# Designing a minibinder against an LprI-like domain

The target was the lysozyme inhibitor LprI-like N-terminal domain-containing protein from Bradyrhizobium.

Target sequence: MRKPTAKETAAIRDCAARNADDLDAGERQCLFDLVVDPCANSKSSDAGKAVVVECYLVENSIWDALLNENYKSLLETVDDGQTAKARAMQRAWSAYRDTTCQFYDDKIQGSMSVTMHAACVTRESAQRAMPLKFFSRL

Starting binder sequence: DDEKNRLFFLPITAEEIRYDLIAYKDDDGKVILKIEYEDDDGNEIIKKKEIEKDENGKYIITDEVFEFMKENLPGVSNIEQYAKYILLFVN

A model of the two together, with the target as the first chain:
């Protein structure tokens, strides 16, 4: 399984930065369009499930790095009480992601559940990274 | 060298910790599952477990490997899904 390229990483990071003050636009413009869709469209129609899942997990690795960077930046701007609340926020988020994305496996018995879970974790990572950046700018 | 023979790589953020979940083939041809993270003190933590094959030569996630993942990915509640990812890329 490959790592994201420098171009893929820069594309998502630049898109997130351009949309740091507009979370709805950030999700609409930055999620899937820059990495997953080009990656999936470059594959043959006979490409197996693993290839499409790889496209999602490559994008997810970029958003996961970004959410952790943005969380660390947020912690540099807050007091001890706010730090405790930010930690509680991250615990609640990761629990929500796990249960929400697992629901595809619980509801769908076929091979599509693996792909839908990969898309779900990628979406959740992006939707966490962008608000964390927004908070750190306040 | 897990970078040279990497089969699978996925960062997982649980609560406040980013875990790197890696599967790779070692010099002996064994598939190794590695969990790597930085603790609160900045120490690099590395845990490893071999993934075994069944009688047909297919890699499987045994109960032992599931428990290894649960123990070393605290705060991740859906370990079964990540086991599915590992099997997808090692087989």

All structures were predicted, and every binding outcome was computed from them rather than measured.

## The first strand and its surroundings

Binding after the combined binder substitutions Glu3→Ala, Ile12→Met, Glu15→Asp and Asn78→Ser was predicted to be far weaker. Ala3 lost the salt bridge to target Lys3, Asp15 only grazed target Arg91 and Ser94, and Ser78 lacked the hydrogen bond to target His117. Shorter side chains probably sacrificed reach, although no single substitution could be blamed. The starting design remained the parent.

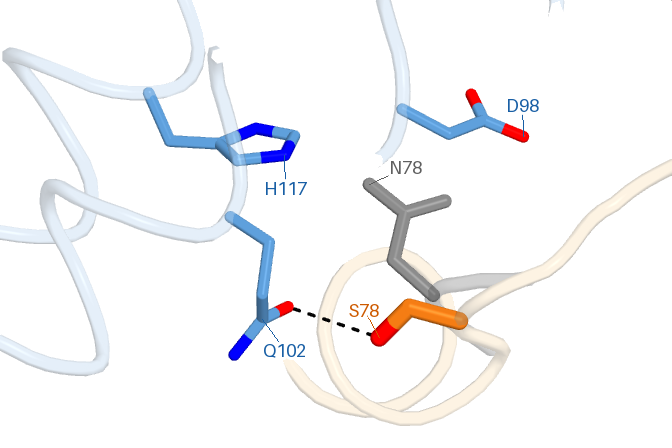
Asn78→Ser beside target Asp98, Gln102 and His117, with the old side chain gray, the new one orange and target residues blue. In every panel, a dashed line is a polar contact in that particular model; the discussion ignores those that don't recur across predictions.

The Ala14→Lys mutant, modelled with the target, appeared a far weaker binder. Alanine had lain lightly against target Ser94 and Arg97. Lysine gained a salt bridge to target Asp98, but binder Ser77 lost its backbone hydrogen bond to that residue, suggesting that the long side chain disturbed the fit.

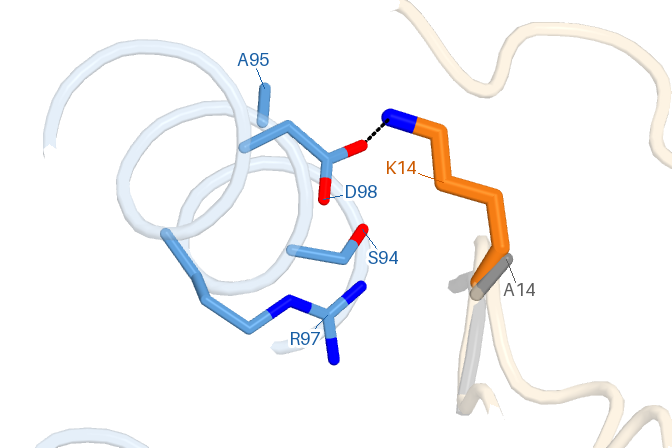
Ala14→Lys with target Ser94, Arg97 and Asp98.

Thr13→Val counted as a heavy loss for predicted binding, and the mutant could not be placed reliably on the target. Threonine had hydrogen-bonded to target Asp64 and Asn68, with backbone bonds to Asp64 and Arg97, while resting against Leu67 and Trp93. Valine is similar in shape, so the missing hydroxyl was the likely cause.

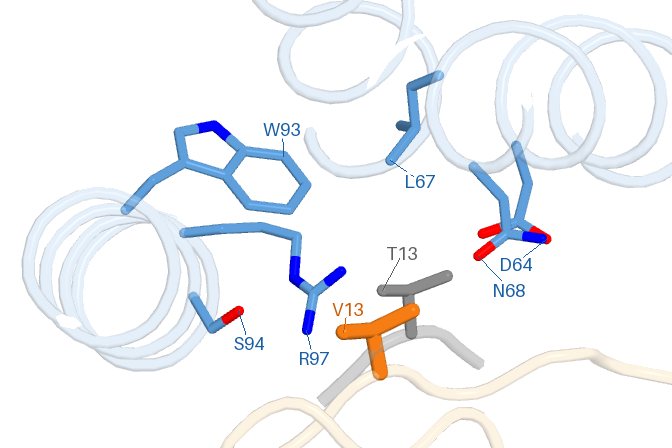
Thr13→Val with target Asp64, Leu67, Asn68, Trp93 and Arg97.

For the mutant combining Phe9→Leu, Ile12→Val, Glu15→Asp and Phe89→Ala, expected binding fell far below the parent's. Leu9 gained contact with target Lys3, but Ala89, in the second helix, left the patch of target Met1, Ala50, Val53 and Glu54 that phenylalanine had covered. That lost packing was a plausible, though not isolated, cause.

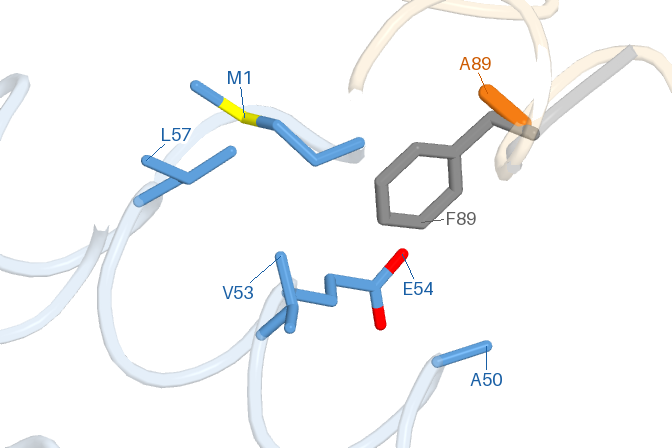
Phe89→Ala with target Met1, Ala50, Val53 and Glu54.

The Ala14→Glu mutant was a far weaker predicted binder than the parent and yielded no dependable complex. Repulsion from target Asp98 was possible, but lysine had also fared poorly here, making limited room the simpler inference.

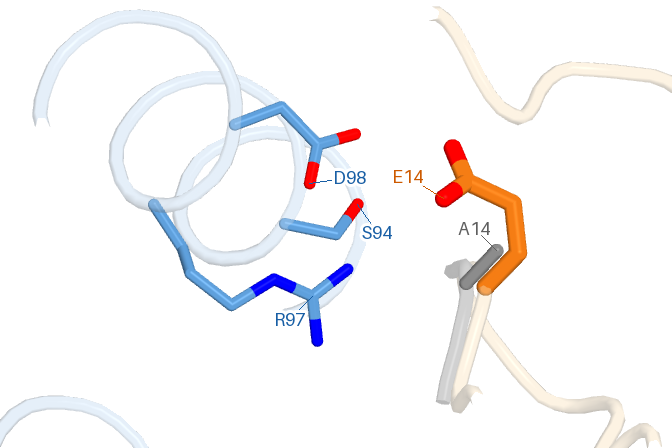
Ala14→Glu with target Ser94, Arg97 and Asp98.

The predicted binding outlook for Thr13→Phe was negative. The ring lay against target Tyr71 and Gln90, and the backbone bond to Arg97 survived, but the hydrogen bonds to Asp64 and Asn68 vanished. Added packing apparently could not replace them.

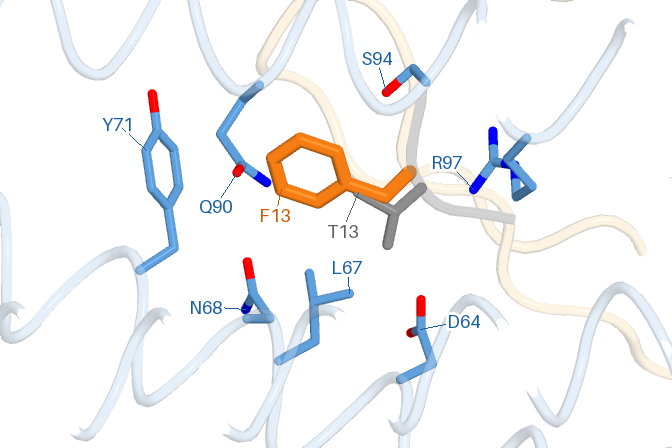
Thr13→Phe with target Asp64, Asn68, Tyr71, Gln90 and Arg97.

Binding after Arg6→Ile, Pro11→Glu, Thr13→Phe and Val76→Ile was computed to be far weaker. Ile6 lost arginine's contacts with target Met1 and Lys3. Glu11 brought a like charge near target Asp64, where proline had packed, and Phe13 made none of threonine's hydrogen bonds. The drop exceeded that for Phe13 alone, suggesting an added cost from the other substitutions.

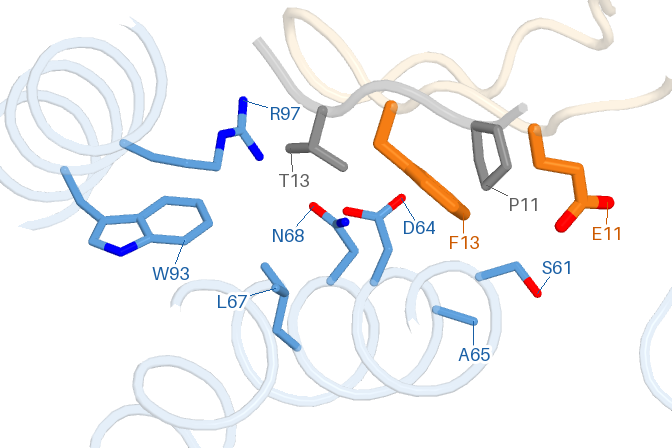
Thr13→Phe and Pro11→Glu with target Ser61, Asp64, Ala65 and Asn68.

## The two ends of the first strand

In its modelled complex, the Leu7→Lys mutant seemed a weaker binder. Leu7 had paired backbone to backbone with target Met1. That bond disappeared, along with the contacts of binder Arg6 and Phe8 to Met1, so the side chain may have mattered indirectly, by positioning the strand.

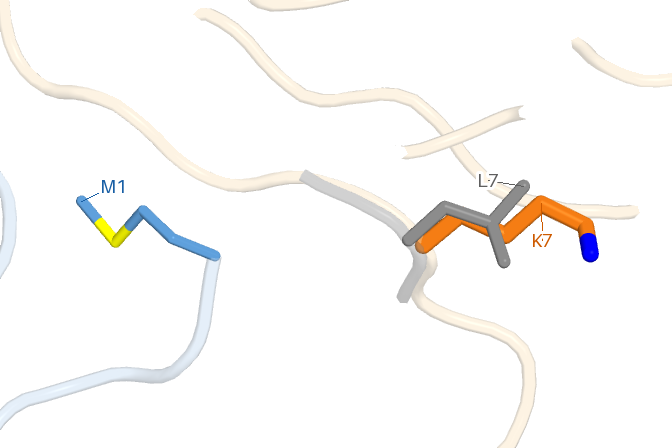
Leu7→Lys with target Met1.

Together, Arg6→Gly, Leu7→Gln, Glu15→Lys and Phe89→Arg amounted to a large predicted loss. Gly6 and Gln7 let go of target Met1, and Lys15 placed a positive charge beside target Arg91. Arg89 merely brushed target Glu54 instead of covering the largely nonpolar patch there. Any of these could have contributed.

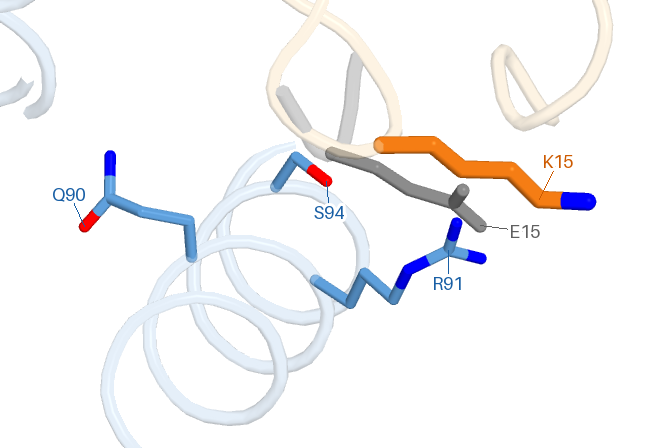
Glu15→Lys with target Gln90, Arg91 and Ser94.

For Glu16→Arg, binding was expected to be weaker than the parent's. This loop glutamate had formed a hydrogen bond with target Tyr71 and a salt bridge with Arg87. Arginine lost both and still lay against Arg87, presumably turning attraction into repulsion.

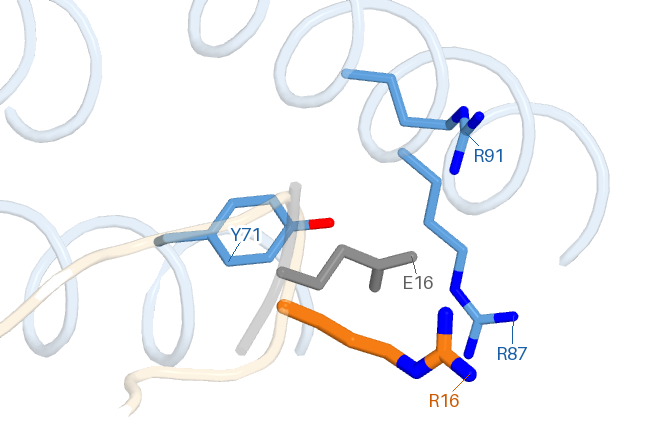
Glu16→Arg with target Tyr71, Arg87 and Arg91.

The mutant carrying Glu15→Tyr, Glu16→Trp, Arg18→Ser and Gln81→His was a stronger predicted binder and became the parent. Tyr15 lay against target Arg91 and Ser94 and added a backbone hydrogen bond to Gln90. Trp16 gave up glutamate's polar bonds but packed against target Tyr71, Arg87 and Arg91; aromatic rings often sit well on arginines. Ser18 exchanged a salt bridge with target Asp64 for a hydrogen bond, while His81, in the second helix, gained hydrogen bonds to target Asp105 and His117. The credit belonged to the group.

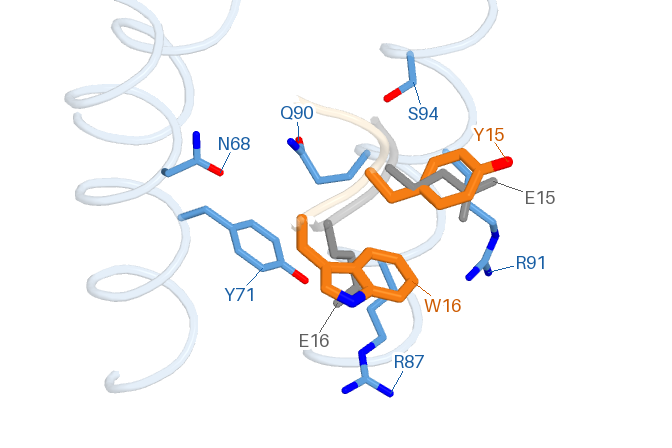
Glu16→Trp and Glu15→Tyr with target Tyr71, Arg87, Gln90, Arg91 and Ser94.

## Along the strand, loops and second helix

The computed binding outlook for Thr13→Gln was strongly negative. Glutamine kept the packing against target Leu67 and Trp93 but not the hydrogen bonds to Asp64 and Asn68, and new salt bridges elsewhere did not compensate. Polarity alone seemed insufficient without threonine's short reach.

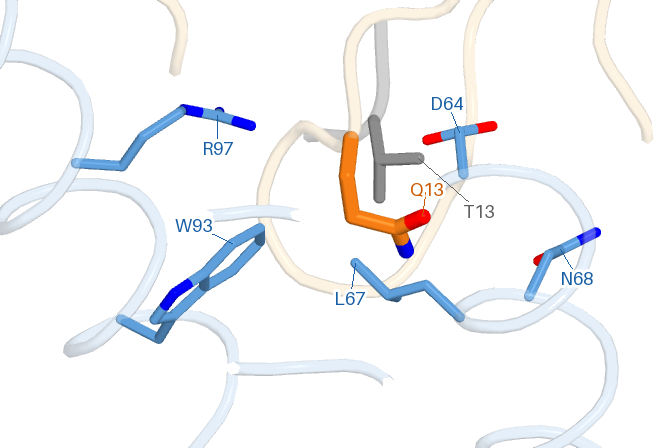
Thr13→Gln with target Asp64, Leu67, Asn68 and Trp93.

Binding after Phe8→Tyr was predicted to be far weaker. The ring drew away from target Met1, and binder Arg6 lost its hydrogen bond to that residue's backbone. The added hydroxyl may have suited this nonpolar contact poorly, though the contacts hardly explained so large a drop.

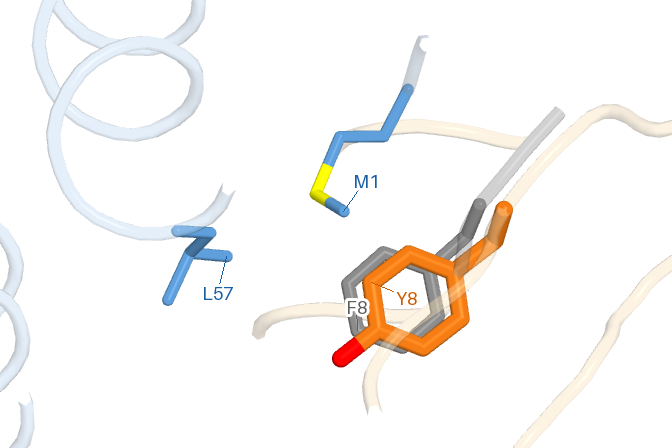
Phe8→Tyr with target Met1 and Leu57.

Modelled with the target, the mutant with Glu3→Ser, Tyr15→His, Trp16→Leu and Asn78→Arg appeared a far weaker binder. It replaced both loop aromatics, the partner of target Lys3 and the asparagine bonded to target His117. No trustworthy binding arrangement emerged, so the cause remained unresolved.

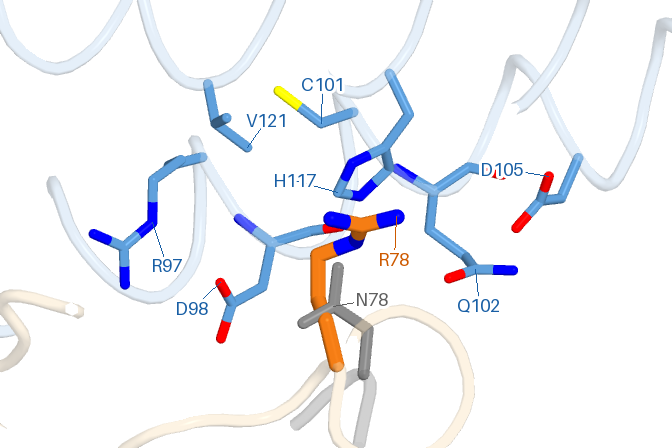
Asn78→Arg, laid onto the parent's pose, with target Asp98, Gln102, Asp105 and His117.

The combination of Arg6→Ile, Leu10→Gln, Pro11→Arg and His81→Gln registered as a loss for predicted binding. Gln10 gained hydrogen bonds to target Asn60, Ser61 and the Leu57 backbone. However, Ile6 lost the bond to target Met1, Gln81 lost those to Asp105 and His117, and binder Tyr85 also lost its bond to His117. These losses may have outweighed the gains.

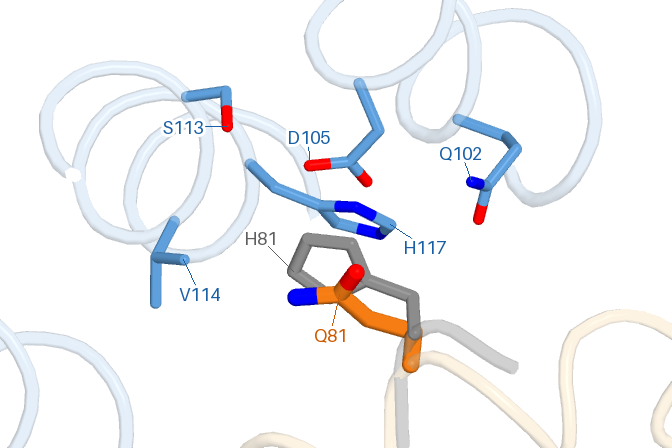
His81→Gln with target Asp105, Val114 and His117.

For Trp16→Gln, expected binding was far weaker than the parent's. Glutamine still met target Tyr71 but not Arg87 or Arg91, and binder Tyr15 lost its backbone bond to target Gln90. The broad indole had probably both covered this surface and steadied the loop.

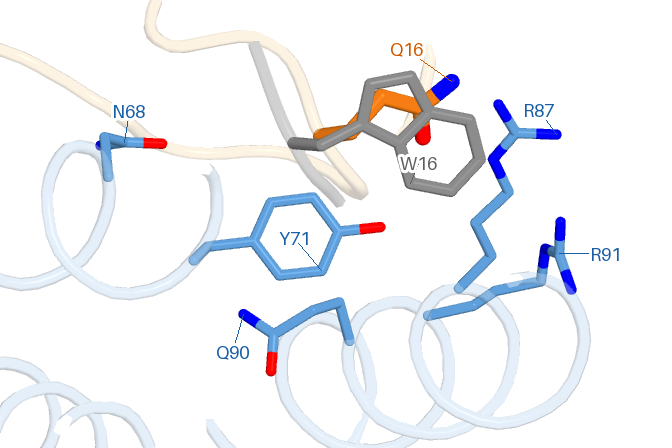
Trp16→Gln with target Tyr71, Arg87, Gln90 and Arg91.

The Phe9→Glu mutant was a weaker predicted binder than the parent. Phenylalanine had rested against target Lys3, whereas glutamate scarcely reached it and formed no salt bridge. Binder Arg6 also lost contacts with target Met1 and Lys3, suggesting a loosened strand end.

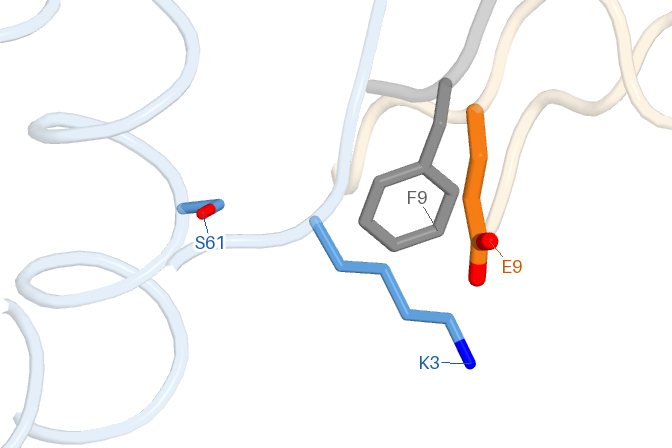
Phe9→Glu with target Lys3 and Ser61.

The predicted binding outlook for Leu10→Met was positive, and the substitution was kept. Methionine preserved the packing against target Leu57, while binder Arg6 gained a backbone-to-backbone hydrogen bond with target Met1. The flexible side chain may have let the strand settle, but its own contacts did not explain the gain.

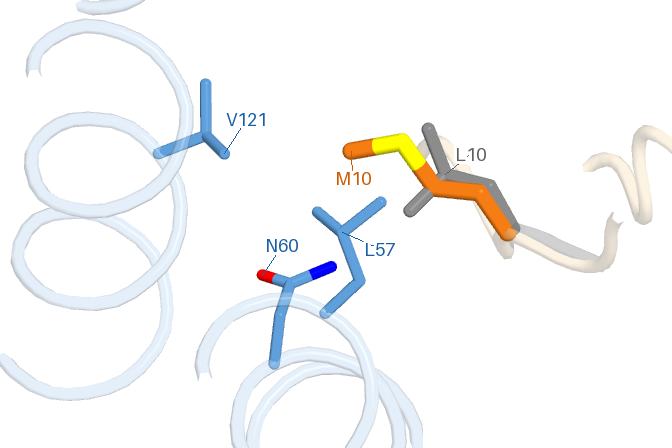
Leu10→Met with target Leu57, Asn60 and Val121.

## What the target wants from a binder

The best design carried Leu10→Met, Glu15→Tyr, Glu16→Trp, Arg18→Ser and Gln81→His. Its interface was modelled confidently, and its predicted binding was far stronger than the starting design's.

Final binder sequence: DDEKNRLFFMPITAYWISYDLIAYKDDDGKVILKIEYEDDDGNEIIKKKEIEKDENGKYIITDEVFEFMKENLPGVSNIEHYAKYILLFVN

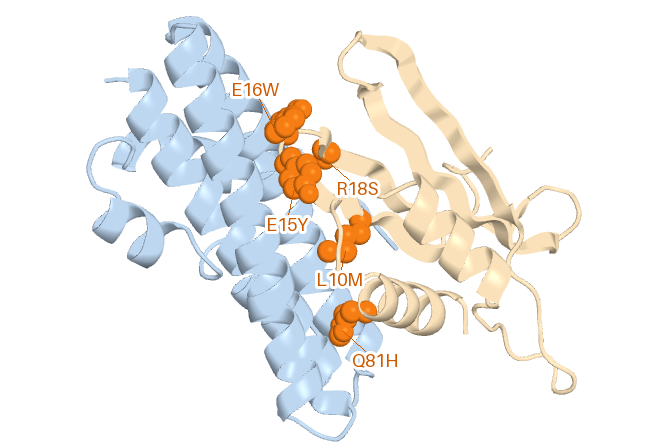
The whole final complex, with the target pale blue, the binder pale orange and side chains that differ from the start as orange spheres.

The predictions favored a first strand that paired with target Met1 through binder Arg6 and Leu7 and presented nonpolar Phe8, Phe9 and Met10 to target Met1, Lys3 and Leu57. At binder position 13 they favored threonine, whose hydroxyl could reach target Asp64 and Asn68, and at position 14 the small alanine.

In the following loop, they favored tryptophan at binder position 16 against target Tyr71 and Arg87. Tyr15, Ser18 and His81 were supported as part of the same group, with His81 joining binder Ser77 and Asn78 in a polar network around target Asp98, Asp105 and His117. Binder Tyr85, Leu88 and Phe89 covered the largely hydrophobic surface around target Ala50, Val53 and Leu57, although none was tested alone.

The predictions disfavored long charged side chains at binder position 14, every replacement tried for Thr13, a positive charge facing target Arg87, and the polar or charged residues tried singly at binder positions 7 to 9. A new salt bridge did not make up for disturbing the contacts already in place.